Biochemist: What surface does this nanobody cover on its target, the phage gp6-like head-tail connector protein from Salinisphaera?

Target: MAEIITAEEAKEHLRLDDDDTAWLTMALPPVRNAIVLWCGSESRLHDADGDLHECVRLAALVELSRQYIQREGPQQKNQVDWFMQGYSLGPGATALLQPLRKPTVA

Starting nanobody: QVQLVESGGGLVQAGGSLKVSCAASGRGFTIWFMAWFRQAPGKEREFVSGIYRSGKTYYADSVKGRFTISRDNTKNTVSLQMDSLKPEDTAVYYCAAIAASPTGRGPLLLELYWGQGTQVTVSS

Co-folded model of the target and the binder:
Amino acid sequence: MAEIITAEEAKEHLRLDDDDTAWLTMALPPVRNAIVLWCGSESRLHDADGDLHECVRLAALVELSRQYIQREGPQQKNQVDWFMQGYSLGPGATALLQPLRKPTVA
Amino acid sequence: QVQLVESGGGLVQAGGSLKVSCAASGRGFTIWFMAWFRQAPGKEREFVSGIYRSGKTYYADSVKGRFTISRDNTKNTVSLQMDSLKPEDTAVYYCAAIAASPTGRGPLLLELYWGQGTQVTVSS
Repeated sequence: MAEIITAEEAKEHLRLDDDDTAWLTMALPPVRNAIVLWCGSESRLHDADGDLHECVRLAALVELSRQYIQREGPQQKNQVDWFMQGYSLGPGATALLQPLRKPTVA
Repeated sequence: QVQLVESGGGLVQAGGSLKVSCAASGRGFTIWFMAWFRQAPGKEREFVSGIYRSGKTYYADSVKGRFTISRDNTKNTVSLQMDSLKPEDTAVYYCAAIAASPTGRGPLLLELYWGQGTQVTVSS
């Protein structure tokens, strides 16, 4: 499976320290899964040239930022939400992903 | 903190054109993405168009070929040129940005910012 972003890349980009690597390793799989589900399929993550859409990589970073902010506050149960039925992407990630979402037909 | 200010909204006849602009202000921030969303009364806010720091653009299917997003690299300003306007384009148009700013210590986190919105009304 192609990764959207590695834990090392996310750490460098967000300027997190080495103590955050374990957290990133736990956070990336559910974030990746939520992005794939939002878009509808893994194939939608890449453009016609086979390159990852910029919105996908940025959406992962934005969602990791949101989860990082919430990890230590009174909202610590958000990390439990990753493994529970209630987890969904936040508004920053979904704003970035809108162009890739499969149109809904009613 | 990043502040977004929209301008350029108004009333226009169907088939006409209008340009909306959004300026980002603040200190020590990097903007990764700027976009336009719109919200008509009783409807959910929807994506219209976005432009990335790289210059890559995206458009909703409903506006492709009629709307053009552009960016002034020197002023952190994004504009949306709206041509061939239809009554269904009537909405409040919101500027949005994904930006990071240094906090001195700690991480460089990416956050979503919204402007206050500008009304676009297309009469039939």

Structural biologist: A mostly helical surface, with hydrophobic side chains among polar and charged ones. All the structures and outcomes here are computed predictions, untested by experiment. Numbering is sequential along each chain, with no antibody scheme. Each design is made from, and compared with, the best so far, called the reference.

Biochemist: The binder's Trp32 in CDR1 rests on target Leu58, and its Tyr58 in CDR2 on target Pro99. Is W32F+Y58V deleterious to binding?

Structural biologist: No, it is predicted to be advantageous, and becomes the reference. Phe32 keeps the Leu58 contact, while Val58 only grazes Pro99. Smaller side chains may fit more easily, but this pair alone cannot show which change helps.

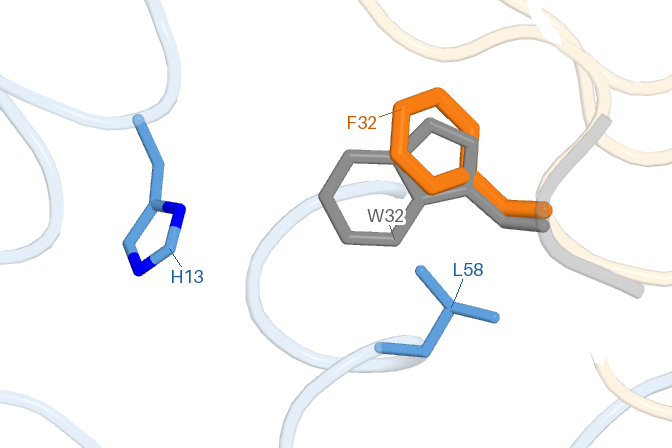
W32F beside target His13 and Leu58, with the old side chain gray, the new one orange and target residues blue. Throughout, dashed lines are the polar contacts of just the one model drawn; the text goes by what most predictions agree on, which may be fewer bonds.

Biochemist: Phe33 in CDR1 lies against target Leu96. Does F33M weaken the binder's hold?

Structural biologist: No, the predicted hold is about the same, and the reference stays. Met33 also reaches Leu96, so a flexible hydrophobic chain seems able to stand in for the ring.

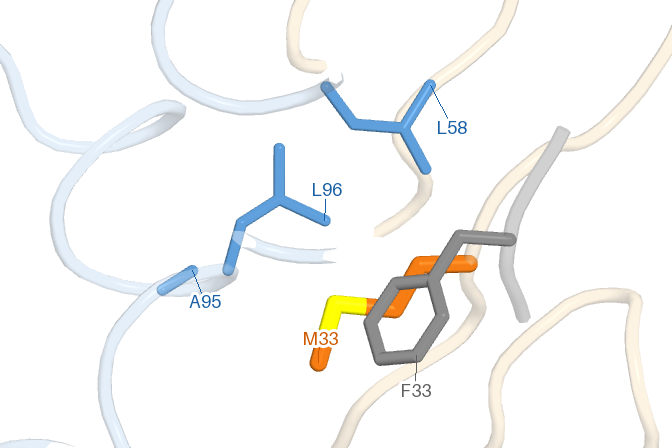
F33M with target Leu58, Ala95 and Leu96.

Biochemist: The binder's Phe32 touches target Leu58. Describe how predicted affinity responds to F32L.

Structural biologist: Predicted affinity falls, so Phe32 stays. Leu32 still meets Leu58, which suggests that hydrophobicity alone is insufficient: a branched chain may cover this spot less well than a flat ring.

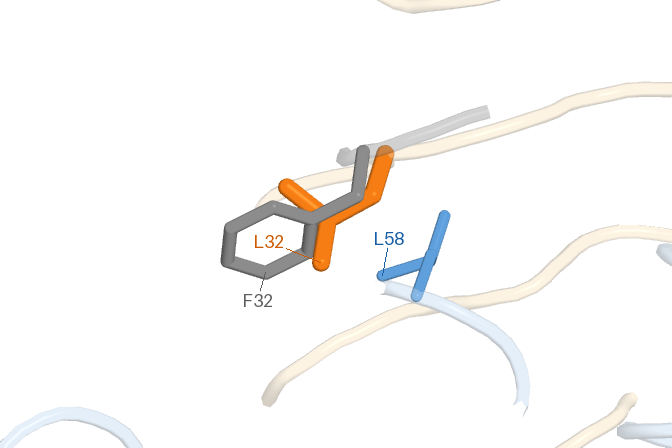
F32L beside target Leu58.

Biochemist: At that same contact with target Leu58, is F32H deleterious?

Structural biologist: No, it is predicted to be neutral, and the reference keeps Phe32. His32 also sits against Leu58. Histidine is more polar than phenylalanine but likewise flat and aromatic, supporting the idea that shape matters here.

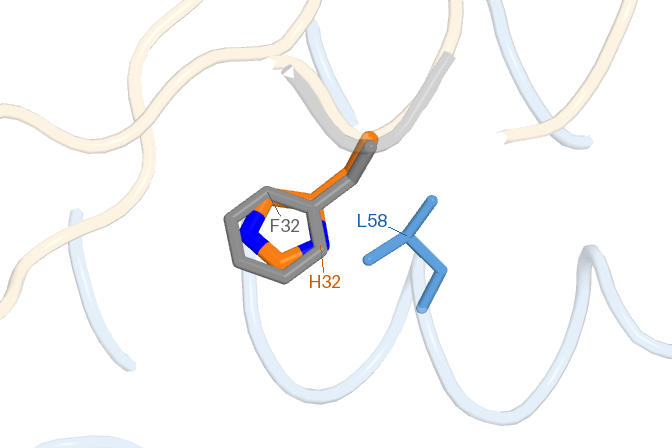
F32H beside target Leu58.

Biochemist: In CDR3, Pro107 contacts target Leu16 and Tyr68, while Leu110 contacts target Leu58 and Val62 and hydrogen-bonds through its backbone to Ser65. Does P107G+L110I loosen the hold?

Structural biologist: Yes, the modelled hold is reduced, and neither change is kept. Gly107 only brushes target Leu14, Arg15 and Leu16. Ile110 retains the hydrogen bond but now lies against Leu14 and Ser65. The binder shifts, gaining contacts at target Glu54 and Cys55 and losing others at Ala95, Leu96 and Pro99. A looser backbone or isoleucine's different branching could be responsible.

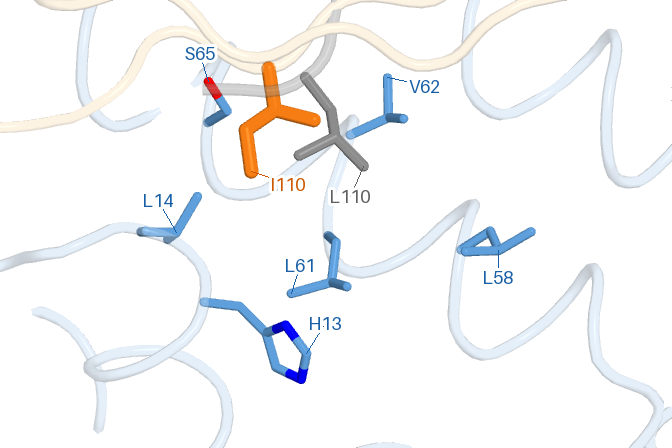
L110I with target His13, Leu14, Leu58, Leu61, Val62 and Ser65.

Biochemist: Tyr52 in CDR2 covers target Glu54, Cys55 and Leu58. In CDR3, Ile98 touches target Val62 and Leu96, and Leu109 touches target Ser65, Tyr68 and Ile69. What does Y52W+I98V+L109M do to predicted affinity?

Structural biologist: Predicted affinity holds steady, so the reference stands. Trp52 keeps the same partners, Val98 trades Val62 for Leu58, and Met109 adds target Leu14. The binder's Lys56 also gains a salt bridge to Glu54. The changes may each be tolerated, or their effects may cancel.

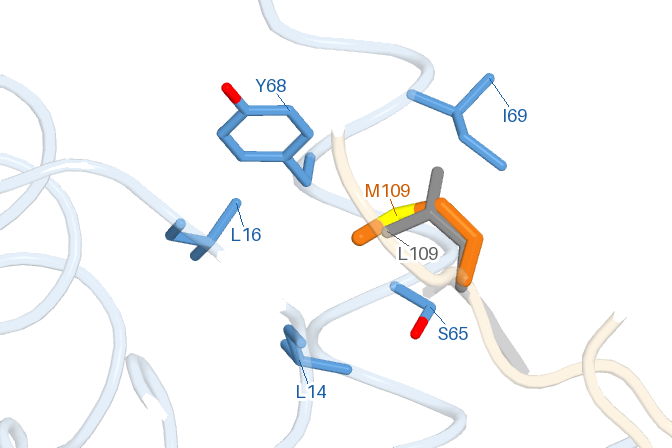
L109M with target Leu14, Leu16, Ser65, Tyr68 and Ile69.

Biochemist: The binder's Tyr52 still covers target Glu54, Cys55 and Leu58. In CDR3, Ser101 has no stable partner and Gly104 grazes target Arg15. Is Y52F+S101T+G104S deleterious?

Structural biologist: No, it is computed to be advantageous, and all three enter the reference. Phe52 keeps those partners, while neither Thr101 nor Ser104 steadily touches the target. Binder Arg105 gains a salt bridge to target Glu72, and binder Ile98 and Leu112 reach target Leu58 and Ala95 respectively, although Leu109 leaves target Tyr68. CDR3 may be settling differently, but no single change can take the credit.

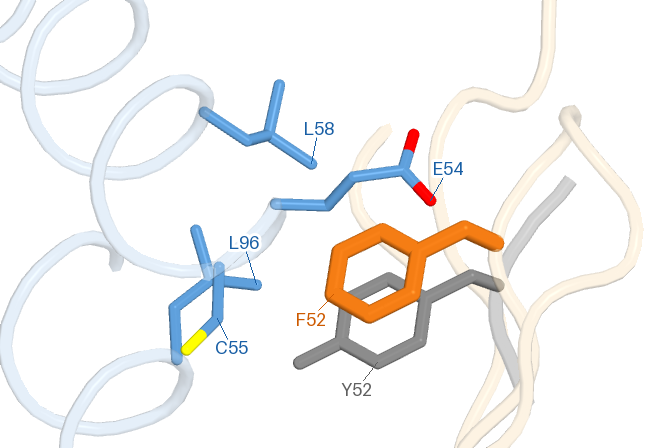
Y52F with target Glu54, Cys55, Leu58 and Leu96.

Biochemist: F52Y restores the hydroxyl on that ring lying against target Glu54, Cys55 and Leu58. Does it reduce the hold?

Structural biologist: No, the predicted hold becomes firmer, making this the reference. Tyr52 hydrogen-bonds to Glu54 and rests against it and Leu58. Binder Phe32 adds target His13 and Leu61, and framework Phe37 trades target Ala95 for Pro99. Binder Phe33 loses target Leu96, and Phe47 loses a backbone hydrogen bond to target Gln98. The new bond to Glu54 plausibly explains the improvement, which also suggests that the previous gain came from one or both CDR3 changes.

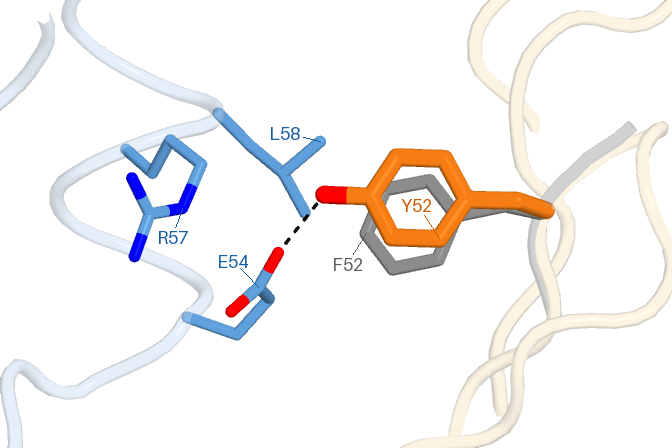
F52Y with target Glu54, Arg57 and Leu58, the old binder laid onto the new pose.

Biochemist: The binder's Phe33 now leans on target Leu58. Describe the effect of F33Y on predicted affinity.

Structural biologist: Predicted affinity falls, and Phe33 stays. Tyr33 keeps Leu58 and adds both contact and a hydrogen bond with target Glu54, so the contacts do not explain the loss. Perhaps stripping water from the hydroxyl costs more than the bond returns.

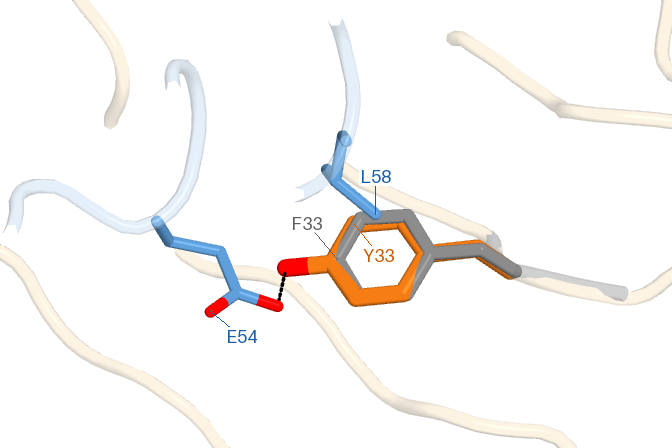
F33Y beside target Glu54 and Leu58.

Biochemist: The binder's Tyr52 bonds to target Glu54 and touches Leu58. Its Leu110 nestles among target Leu14, Leu61, Val62 and Ser65, and its Leu112, also in CDR3, meets target Gly92 and Leu96. Is Y52N+L110K+L112D deleterious?

Structural biologist: Yes, it is predicted to be severely deleterious, and is dropped. The binder cannot be placed reliably, so no new contacts can be described. Putting charges against hydrophobic surface is a likely cause, though losing the tyrosine ring may contribute.

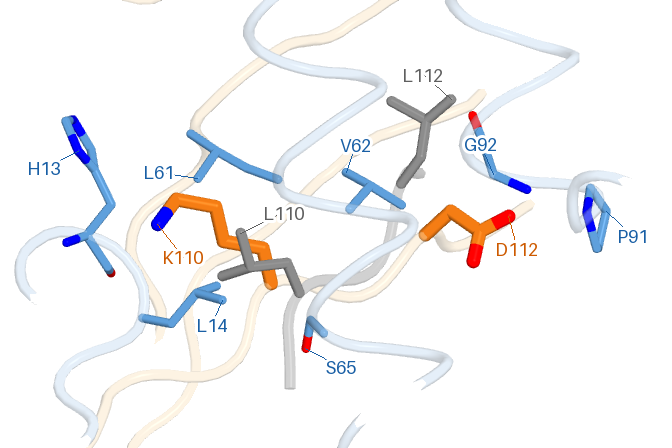
L110K+L112D with target His13, Leu14, Leu61, Val62, Ser65, Pro91 and Gly92.

Biochemist: The binder's Phe32 now spans target His13, Leu58 and Leu61. Does F32S weaken the hold?

Structural biologist: Yes, the predicted hold is greatly reduced, so Phe32 remains. Ser32 makes no lasting target contact, and framework Phe47 loses target Cys55. Serine is probably too small and polar to cover the patch beneath the ring.

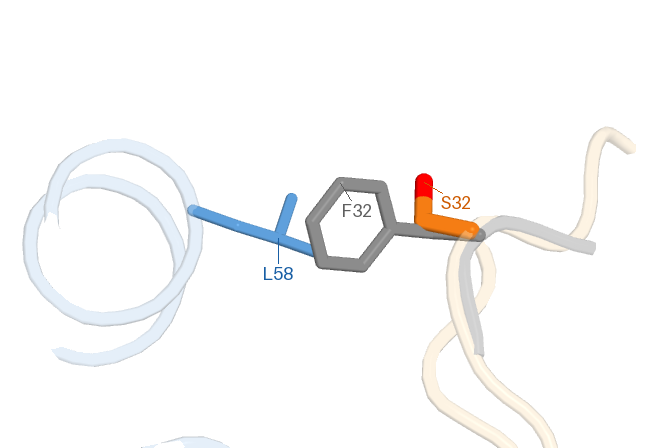
F32S beside target Leu58, the old binder laid onto the new pose.

Biochemist: Gly106 in CDR3 just skims target Arg15. What happens to predicted affinity with G106S?

Structural biologist: Predicted affinity falls, and Gly106 is retained. Ser106 skims Arg15 too, so the contacts offer no explanation. The loop may need a backbone conformation that glycine adopts more readily.

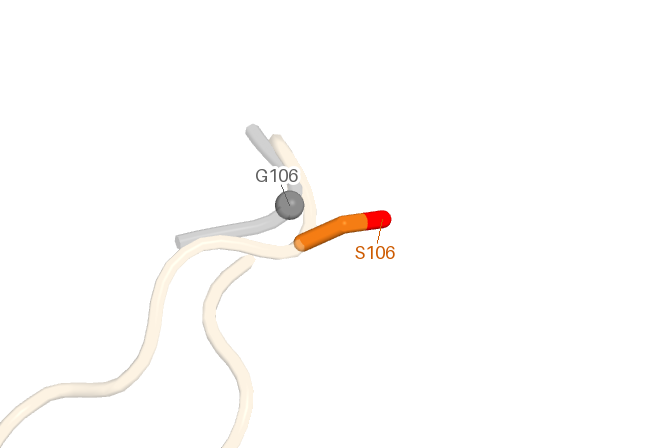
G106S, with no target residue close enough to be drawn.

Biochemist: The binder's Val58 now sits against target Glu54. Is V58Y, a return to the starting residue, deleterious?

Structural biologist: Yes, it is predicted to be deleterious, so Val58 stays. Tyr58 touches Glu54 as well, leaving the cause unclear, though its bulk may fit poorly. This isolates a preference for valine in the current reference, and hints that Y58V contributed to the first gain.

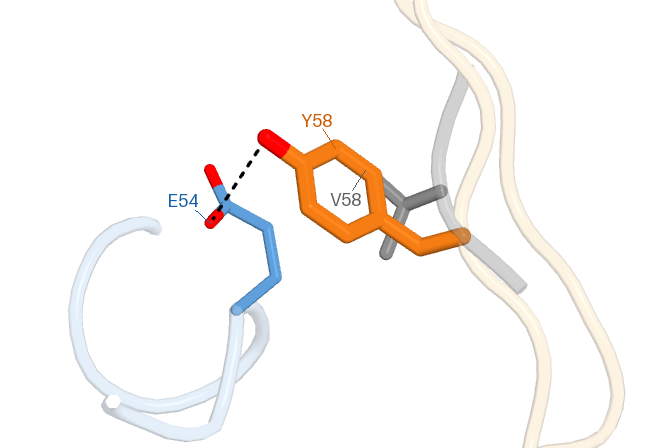
V58Y beside target Glu54.

Biochemist: The binder's Phe32 touches target His13, Leu58 and Leu61, and its Pro107 touches target Leu16 and Tyr68. Does F32M+P107S reduce the hold?

Structural biologist: Yes, the computed hold is reduced, and the reference stands. Met32 keeps only Leu58, while Ser107 makes glancing contacts around target Leu16 and Tyr68. Binder Tyr52 loses its hydrogen bond to target Glu54, and framework contacts rearrange. Losing the ring at position 32 fits the earlier pattern, but the two changes are not separated.

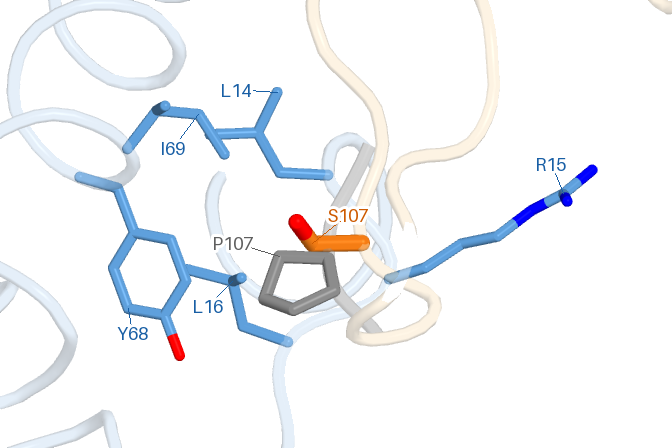
P107S with target Leu14, Arg15, Leu16, Tyr68 and Ile69.

Biochemist: Ile31 in CDR1 has no stable target contact, and the binder's Pro107 still rests on target Leu16 and Tyr68. Describe the effect of I31L+P107G on predicted affinity.

Structural biologist: Predicted affinity rises, and this becomes the reference. Leu31 has no stable partner either, and Gly107 only brushes target Leu14, Arg15 and Leu16, so the contacts leave the gain unexplained. Either change might ease a loop's conformation. The result casts suspicion on L110I in the earlier pairing with P107G, although the surrounding sequence differs.

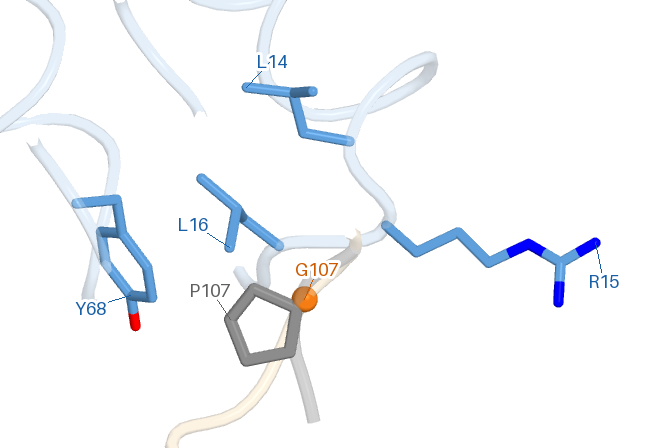
P107G with target Leu14, Arg15, Leu16 and Tyr68.

Biochemist: In CDR3, Ile98 contacts target Leu58 and Val62, and Leu109 contacts target Ser65 and Ile69. Is I98V+L109P deleterious?

Structural biologist: Yes, it is predicted to be strongly deleterious, and neither change is kept. Val98 adds target Leu96, while Pro109 retains only Ile69. The binder shifts, with framework Phe37 and Phe47 both leaving target Cys55. Proline restricts the backbone and may distort CDR3. It is the likelier cause, since I98V also appears in a neutral design, but neither change is tried alone.

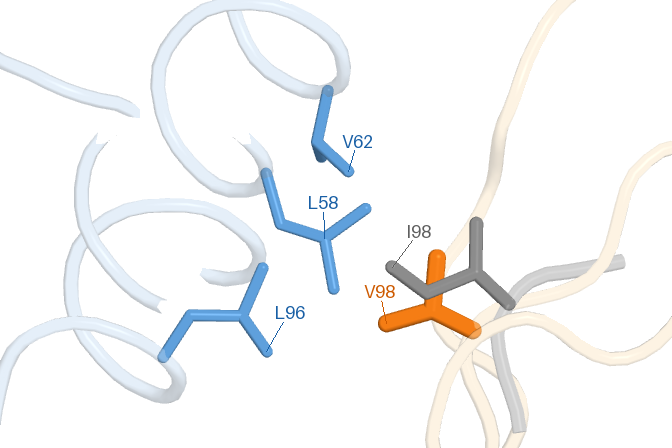
I98V with target Leu58, Val62 and Leu96.

Biochemist: Which design is best overall?

Structural biologist: The one carrying I31L+W32F+Y58V+S101T+G104S+P107G. It is predicted to bind far better than the starting nanobody, and its interface is modelled with confidence.

Its sequence is: QVQLVESGGGLVQAGGSLKVSCAASGRGFTLFFMAWFRQAPGKEREFVSGIYRSGKTVYADSVKGRFTISRDNTKNTVSLQMDSLKPEDTAVYYCAAIAATPTSRGGLLLELYWGQGTQVTVSS

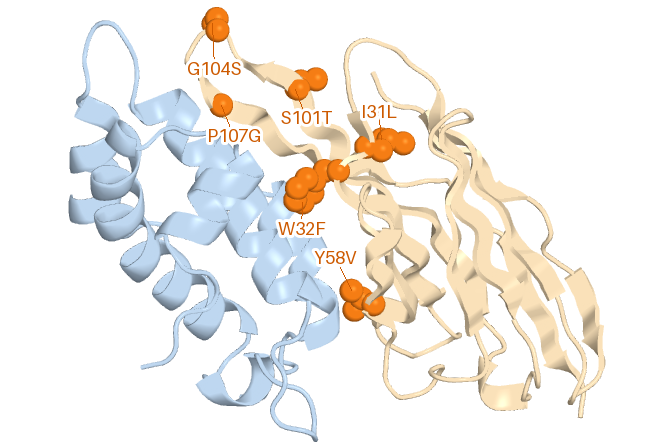
The whole final complex, with the target pale blue, the binder pale orange and side chains that differ from the start as orange spheres.

Biochemist: What does this target want from a binder?

Structural biologist: The predictions favor hydrophobic cover over target Leu58, Leu61 and Val62, supplied by the binder's Phe32, Phe33, Ile98 and Leu110. Position 32 does best with a compact aromatic ring, phenylalanine or histidine. Beside target Glu54, they favor a hydrogen-bonding tyrosine at binder position 52 and valine over tyrosine at 58.

In CDR3, Leu108 and Leu110 make backbone hydrogen bonds to target Leu14 and Ser65 respectively, while Leu109 covers target Ile69 and Leu112 covers target Leu96. Glycine is preferred to serine at binder position 106 and is accommodated at 107.

The predictions argue against leucine and especially serine at 32, and against tyrosine at 33 despite its extra hydrogen bond. With less certainty, because those changes come in combination, they also argue against proline at 109, isoleucine at 110, and charged side chains at 110 and 112.